Scientist: The target is an HPr family phosphocarrier protein from a Deltaproteobacteria bacterium: MQTIERELTVLNKFGLHARSAATIVKELNKYKSKVVLKKGDAVVDGKSILDIITLNCPKGSRIVAEITGEDAADAIKALTELFANRFGEE

The starting binder is a nanobody, numbered sequentially along its chain: DVQLVESGGGLVQPGGSLRLSCAASGRTSSTIAAGWFRQAPGKAREFVVAIGRASNTKDAVSLEGRFTISRDNAKNTVYLQINSLRPEDTAVYYCASSGIRIKSTGRLLPDDDYWGQGTLVTVSS

Structure prediction before any mutation:
């Protein structure tokens, strides 16, 4: 069982909003690992679309993903690619 | 398991107002994120408004602030106030909530959202 922590930067124009949050949750649900997203004092479930929408992450926000589980390496790789690709948005 | 039941939908005239309710039952935490989505016939479900665990709110900018979410923790109920109704607001409205602290063990549920069955709002003159 491993825990991976990585800082991710929100690069898309509109930030984490309903569509990008849904994209994140859809991808992360492919993995068994527990995912926690942290911004400042806020700590939320990375598999909860409502938690992500209300995390308030405009473009430029830095968040920390903490992923724990046997497939954590695969999950963080997929999540990192989503952030780098701006969730398929501008 | 959490069950969400929406109510309050119906037929209204343009310019009117309507208040929808979403009652939660089952093993719920006193502090959950909740939100409203809607789906018009033949369209994808779209985000309307959400309230976070800290009671911060986020709405869809395209809806021009006409949709306000609130909640009553004592009744385990979330509300959607819809003002200045327009024909394009015609849709089935769904409430959703996060699954955090749903299990008796305090563990987060693997599925992060619970959805109601929806309540129909029809806006026509």
């Amino acid at each position: 069982m491993q825990t991976i922590e990585r800082e991710l930067t929100v690069l898309n124009k509109f930030g984490l909003h309903a569509r990008s949050a849904a994209t994140i949750v859809k991808e992360l649900n492919k993995y068994k690992s527990k995912v926690v997203l942290k911004k400042g004092d806020a700590v939320v479930d990375g598999k909860s679309i409502l938690d992500i929408i209300t995390l308030n992450c405009p473009k430029g926000s830095r968040i920390v993903a903490e992923i724990t589980g046997e497939d954590a390496a695969d999950a963080i790789k997929a999540l990192t690619e989503l952030f780098a690709n701006r969730f398929g948005e501008e | 398991d959490v069950q969400l039941v929406e109510s309050g939908g119906g037929l209204v005239q343009p310019g009117g107002s309507l208040r929808l309710s979403c009652a939660a039952s089952g093993r719920t935490s006193s502090t959950i994120a909740a939100g409203w989505f809607r789906q018009a016939p033949g369209k994808a479900r779209e985000f309307v408004v959400a309230i976070g665990r800290a009671s911060n709110t986020k709405d869809a900018v395209s809806l021009e602030g006409r949709f306000t979410i609130s909640r009553d923790n004592a009744k385990n109920t979330v509300y959607l106030q819809i003002n200045s109704l327009r024909p394009e607001d015609t849709a089935v409205y769904y409430c959703a909530s996060s699954g955090i602290r749903i299990k008796s063990t305090g563990r987060l549920l693997p599925d992060d959202d619970y959805w109601g069955q929806g309540t129909l709002v029809t806006v026509s003159s």

Where does it sit?

Colleague: On a helical patch, where binder A33 and F37 meet target L50, and F47 meets A18 and I53. Binder R53 forms a salt bridge with target D51, and N56 hydrogen-bonds to the backbone of T54. All structures and binding effects here are predictions and may be mistaken.

Scientist: The first candidate changes CDR3: I to G at position 100 and L to N at 108. I100 rests against target D45, while L108 has no stable contact. Does the binder stick better?

Colleague: No, predicted binding stays roughly where it was. Neither new residue holds the target, and the pose shifts, with binder V61 replacing K58 against target I53. The starting sequence remains the working design.

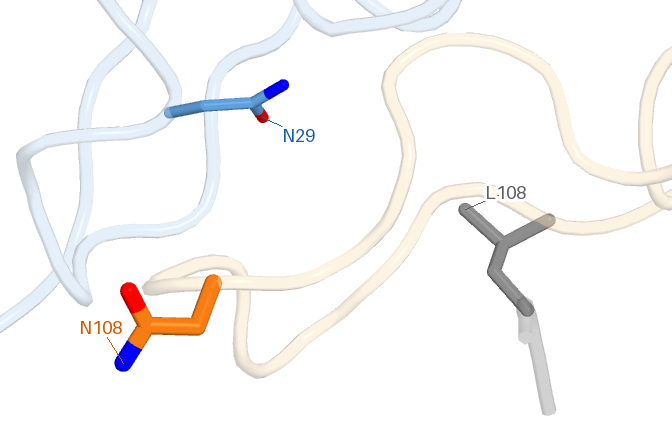
L to N at 108 near target N29, with the old binder overlaid on the new pose; close-ups show old side chains gray, new ones orange and target residues blue. Only one of the repeated predictions is pictured each time, with dashes for its possible hydrogen bonds; the text counts only contacts that most of the models share.

Scientist: Next is A to R at 54 in CDR2, with R to F at 101, R to E at 107 and D to H at 112 in CDR3. None has a lasting contact beforehand. How does it compare?

Colleague: It is predicted to bind better and becomes the working design. The pose moves, H112 makes a backbone hydrogen bond with target D45, and binder A96 and D113 reach L50. Removing an acid near D45 may help, but the four mutations share the credit.

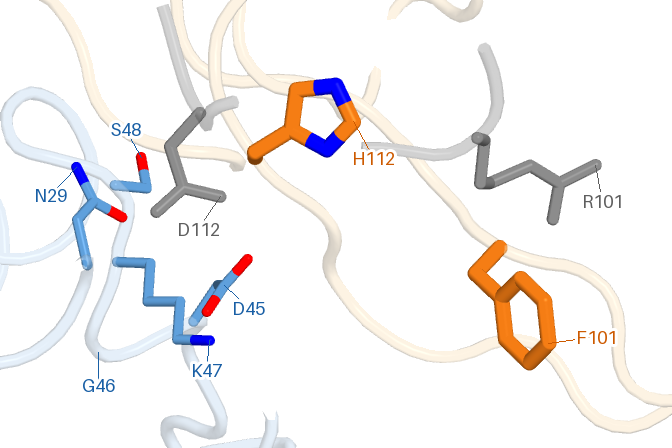
D to H at 112 and R to F at 101, with target N29, D45, G46, K47 and S48.

Scientist: Consider H to V at 112 and D to Q at 113. H112 has that bond to D45, while D113 hydrogen-bonds to target S48 and the I49 backbone and touches L50. Worth it?

Colleague: Probably not; binding is predicted to fall. Q113 keeps similar hydrogen bonds, but V112 only grazes D45, and that weakened contact may be the cost.

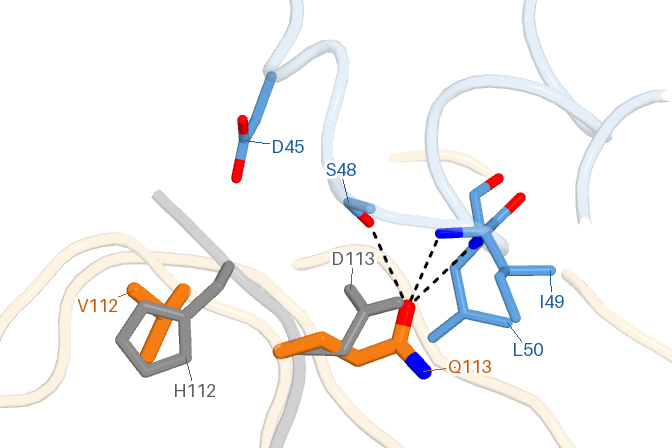
D to Q at 113 and H to V at 112, with target D45, S48, I49 and L50.

Scientist: A33 in CDR1 lies against target L50. After A to M at position 33, how well does the nanobody bind?

Colleague: Probably far less well, and no reliable pose emerges. Methionine suits leucine chemically, so the likely problem is room for its longer side chain.

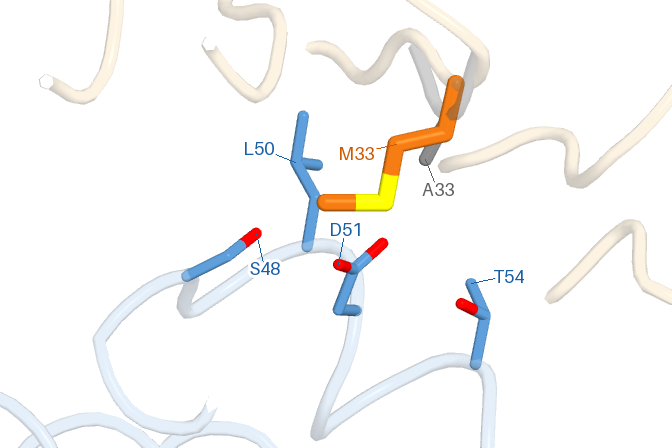
A to M at 33, overlaid on the earlier pose, with target S48, L50, D51 and T54.

Scientist: Now G to L at 35, A to I at 50, S to N at 98 and D to G at 111. The first three old residues skim target L50, and D111 sits near the like-charged D45. How does that look?

Colleague: Very poor: predicted binding deteriorates sharply, with no convincing placement. Added bulk around L50 could outweigh any relief of repulsion, though no single mutation can be blamed.

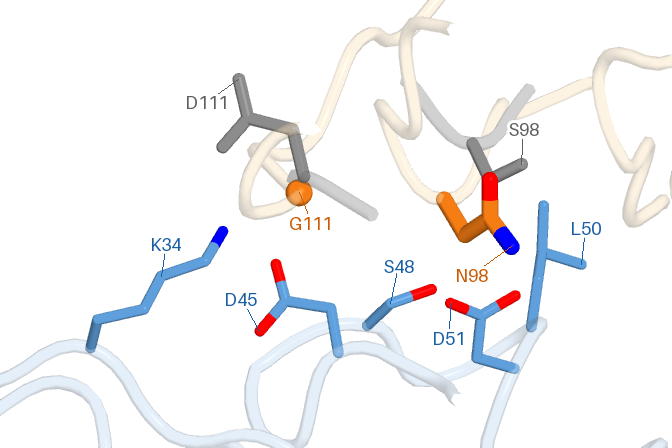
S to N at 98 and D to G at 111, overlaid on the earlier pose, with target K34, D45, S48, L50 and D51.

Scientist: Take S to G at 98 and D to F at 111. S98 brushes target S48, L50 and D51, and D111 is still beside D45. Is this a poorer binder?

Colleague: Yes, a much poorer one by prediction, again without a dependable pose. Both candidates that remove D111 fare badly, but both also alter S98. Either residue might support the loop's shape.

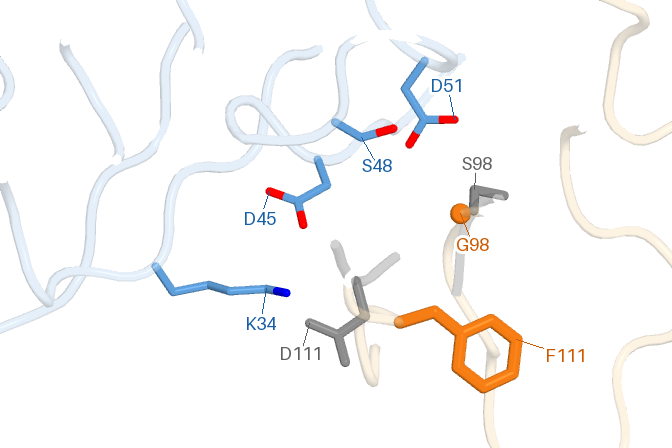
D to F at 111 and S to G at 98, overlaid on the earlier pose, with target K34, D45, S48 and D51.

Scientist: What about D to E at 113 alone, where aspartate bonds to target S48 and the I49 backbone? Does that improve binding?

Colleague: No, predicted binding is far worse, and the pose becomes uncertain. The charge is unchanged, so the extra methylene probably fits badly at the start of this target helix.

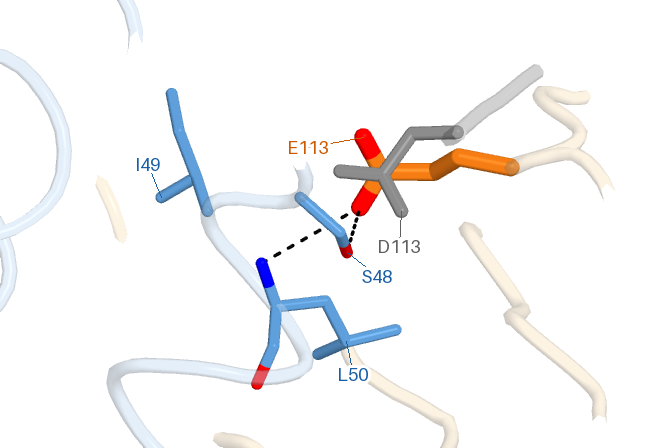
D to E at 113, with target S48, I49 and L50.

Scientist: K103 in CDR3 has no settled contact. Following K to P at position 103, how does the binder compare?

Colleague: It is expected to bind better, and this is the new working design. P103 and F101 both settle on target V43, while L108 and H112 engage D45, although some contacts with I49 and L50 go. A compact, nonpolar residue plausibly suits this strand, and proline may also steady the loop.

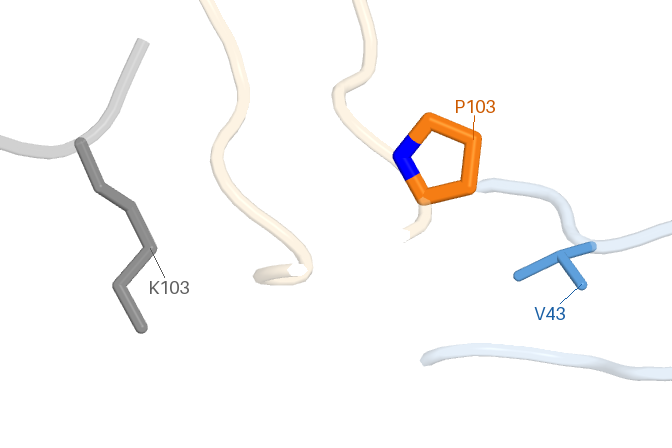
K to P at 103 beside target V43, with the old binder overlaid on the new pose.

Scientist: Then A to N at 34 and S to D at 98, both lightly touching target L50, with S98 also near S48 and D51. Is that worthwhile?

Colleague: Probably not, as a drop in binding is predicted. D98 hydrogen-bonds to S48, but the pose shifts. Binder R53 moves its salt bridge from D51 to D45, F47 leaves A18, and F101 leaves V43. An acid placed near D51 may drive this rearrangement.

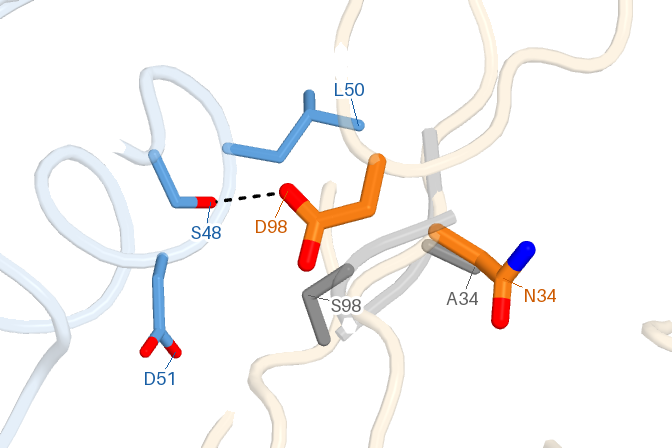
S to D at 98 and A to N at 34, with target S48, L50 and D51.

Scientist: Binder K58 leans on target I53, and L108 on D45. How well does it bind after K to V at 58 and L to T at 108?

Colleague: Probably better than before, so both carry forward. V58 covers I53 and T54, T108 hydrogen-bonds to D45, and binder E107 reaches K34. Each mutation seems to match its partner, nonpolar against isoleucine and hydroxyl against carboxylate, but neither is isolated.

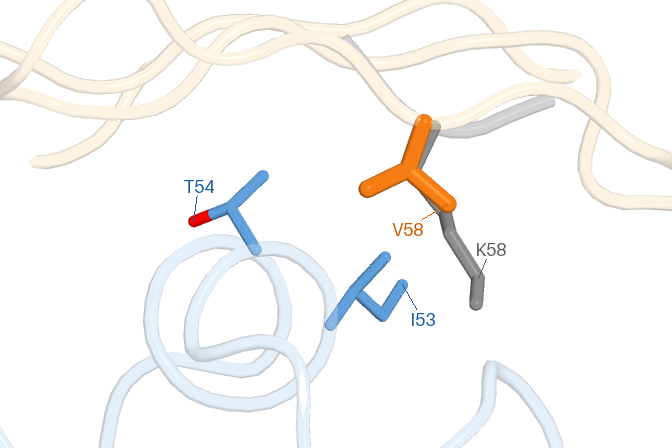
K to V at 58, with target I53 and T54.

Scientist: How do I to S at 32, T to I at 57 and P to G at 110 look? They span all three CDRs, and none holds the target beforehand.

Colleague: Promising: predicted binding improves, making this the working design. The new residues have no stable contacts either. Binder F37 gains target I53 and H112 gains S48, while V58 loses T54, so the benefit is presumably indirect.

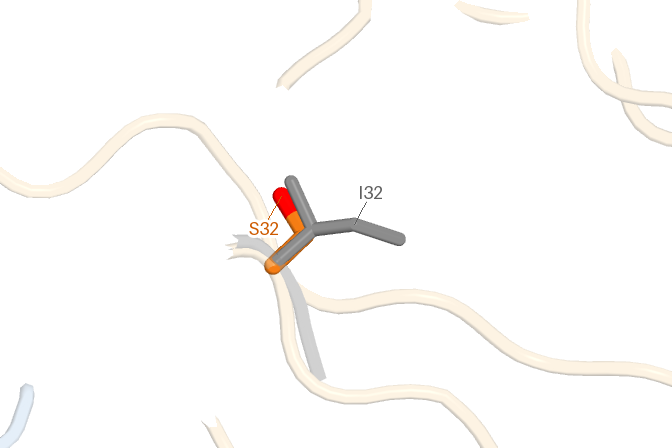
I to S at 32, with no target residue close enough to draw.

Scientist: Next come G to N at 52, R to I at 53 and S to N at 97. G52 grazes target T54, R53 pairs with D51, and S97 grazes L50. Is binding poorer?

Colleague: Yes, it is modelled as poorer. N52 bonds to the T54 backbone, but binder N56 loses its own bond there, and isoleucine at 53 makes no lasting contact. Losing the salt bridge is a likely contributor.

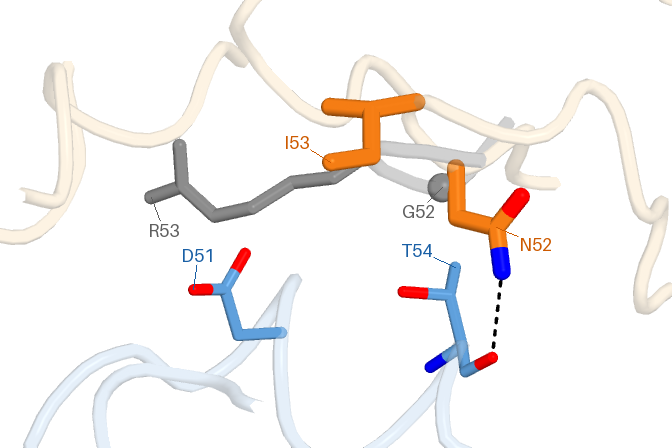
G to N at 52 and R to I at 53, with target D51 and T54.

Scientist: Now F to K at 101, H to E at 112 and D to L at 113. F101 covers target V36 and V43 through D45, H112 touches D45, K47 and S48, and D113 bonds to S48 and I49. Does it stick better?

Colleague: No, predicted binding is much worse. K101 has only a bond to the V43 backbone, E112 loses contact, and L113 touches I49 and L50 without hydrogen bonds. Lost aromatic packing and an acid near D45 could both hurt.

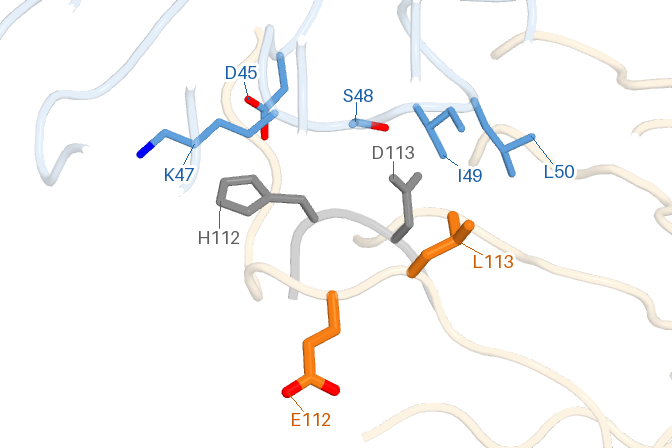
D to L at 113 and H to E at 112, with target D45, K47, S48, I49 and L50.

Scientist: With A to M at 34 and T to D at 105, how does it compare? The old residues just reach target L50 and K34, respectively.

Colleague: It is predicted to bind comparably, so the working design stands. Both contacts remain marginal, and D105 forms no salt bridge with K34. Position 34 seems to have more room than 33.

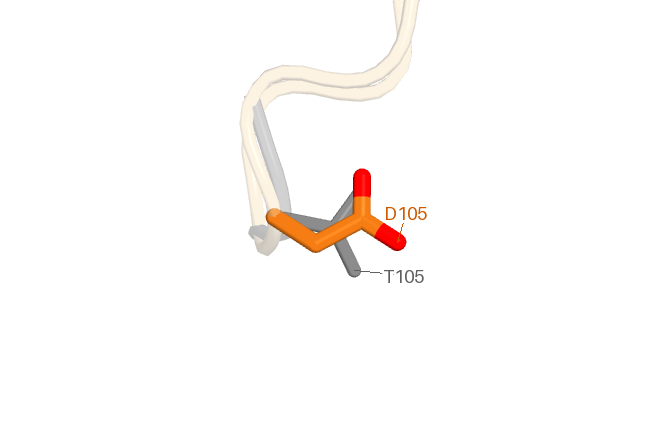
T to D at 105, with no target residue close enough to draw.

Scientist: Consider A to S at 34 and G to T at 35, both at the edge of target L50, plus F to Y at 101 and P to R at 103, both on V43. Worth it?

Colleague: Probably not; a steep fall in binding is predicted, with no trustworthy pose. The mutations may disturb both hydrophobic patches, but their effects cannot be separated.

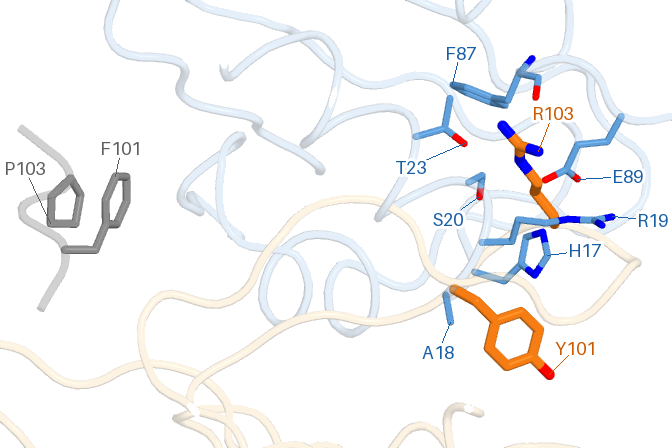
F to Y at 101 and P to R at 103, overlaid on the earlier pose, with target H17, A18, R19, S20, T23, F87 and E89.

Scientist: S97 has only a glancing contact with target L50. How well does the nanobody bind after S to T at position 97?

Colleague: Probably about as well as before, so serine stays. Threonine touches L50 just as lightly, and its extra methyl apparently adds little.

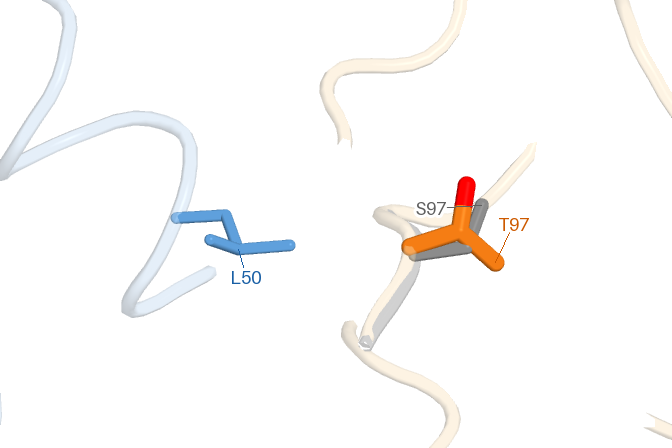
S to T at 97, with target L50.

Scientist: G35 also sits at the fringe of target L50. How does G to Y at position 35 look?

Colleague: Very poor, with a large predicted loss of binding. Y35 does press against L50, while binder D113 loses its packing with I49. Leucine and threonine here also appear in badly faring candidates, suggesting that glycine leaves space L50 needs.

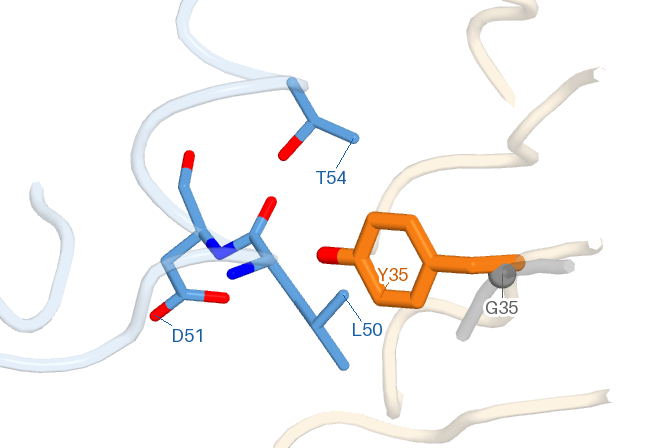
G to Y at 35, with target L50, D51 and T54.

Scientist: Take P to V at 103, which rests on target V43, and D to T at 113, which bonds to S48 and I49. Is this a poorer binder?

Colleague: No, it is predicted to be equivalent, and the working design is unchanged. V103 keeps V43, but T113 only brushes its partners. Those hydrogen bonds therefore seem dispensable in this pairing, and a short side chain at 113 may matter more.

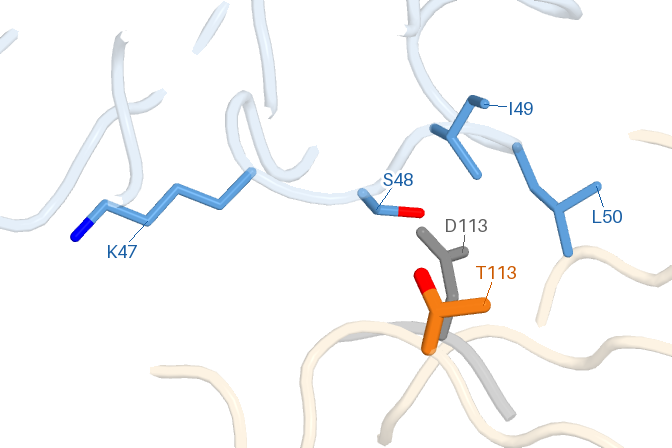
D to T at 113, with target K47, S48, I49 and L50.

Scientist: F101 spreads across target V36, V43, V44 and D45. Does F to W at position 101 strengthen binding?

Colleague: No, predicted binding hardly moves, so phenylalanine stays. W101 covers the same residues, but P103 loses V43, and T108 and H112 lose contacts with D45. The larger ring may displace its neighbours.

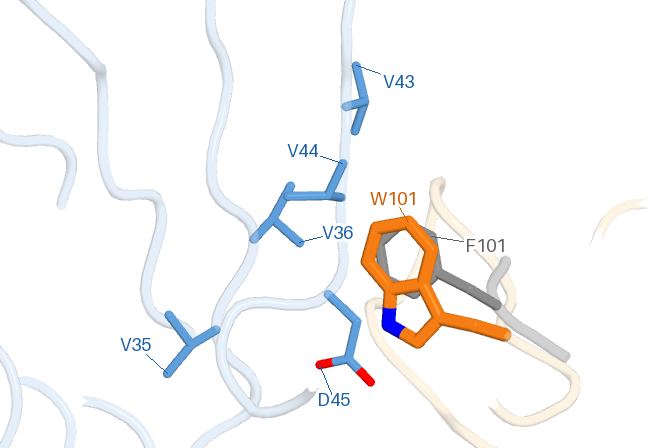
F to W at 101, with target V35, V36, V43, V44 and D45.

Scientist: Which design is best overall?

Colleague: The one completed by the mutations at 32, 57 and 110. It has a confidently modelled interface and is predicted to bind far better than the start: DVQLVESGGGLVQPGGSLRLSCAASGRTSSTSAAGWFRQAPGKAREFVVAIGRRSNIVDAVSLEGRFTISRDNAKNTVYLQINSLRPEDTAVYYCASSGIFIPSTGETLGDHDYWGQGTLVTVSS

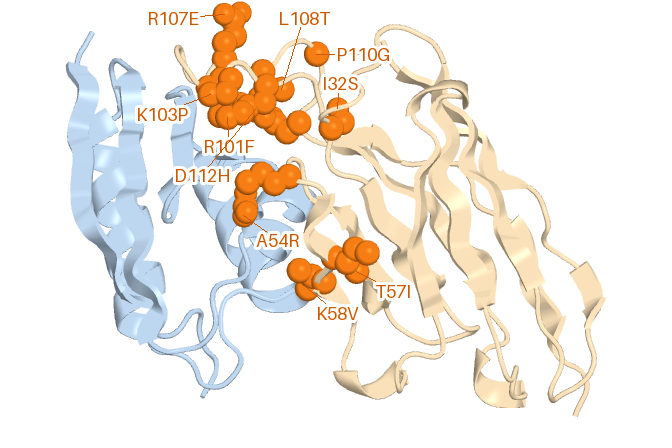
The final complex, with the target pale blue, the binder pale orange and side chains that differ from the start as orange spheres.

Scientist: So what does this target want from a binder?

Colleague: The predictions favor covering two hydrophobic patches. On the helical side, binder F37, F47, V58 and A96 together meet target A18, L50 and I53. On the strands, a large aromatic at 101 and a compact nonpolar residue at 103 cover V43 and its surroundings.

Around these, they favor polar partners: binder R53 for target D51, N56 for the T54 backbone, T108 and H112 for D45, and a short residue such as aspartate at 113 beside S48 and I49. They argue against bulk at 33 or 35 and a longer side chain at 113. Less certainly, since those mutations come in groups, they disfavor acids at 98 or 112 and the loss of R53.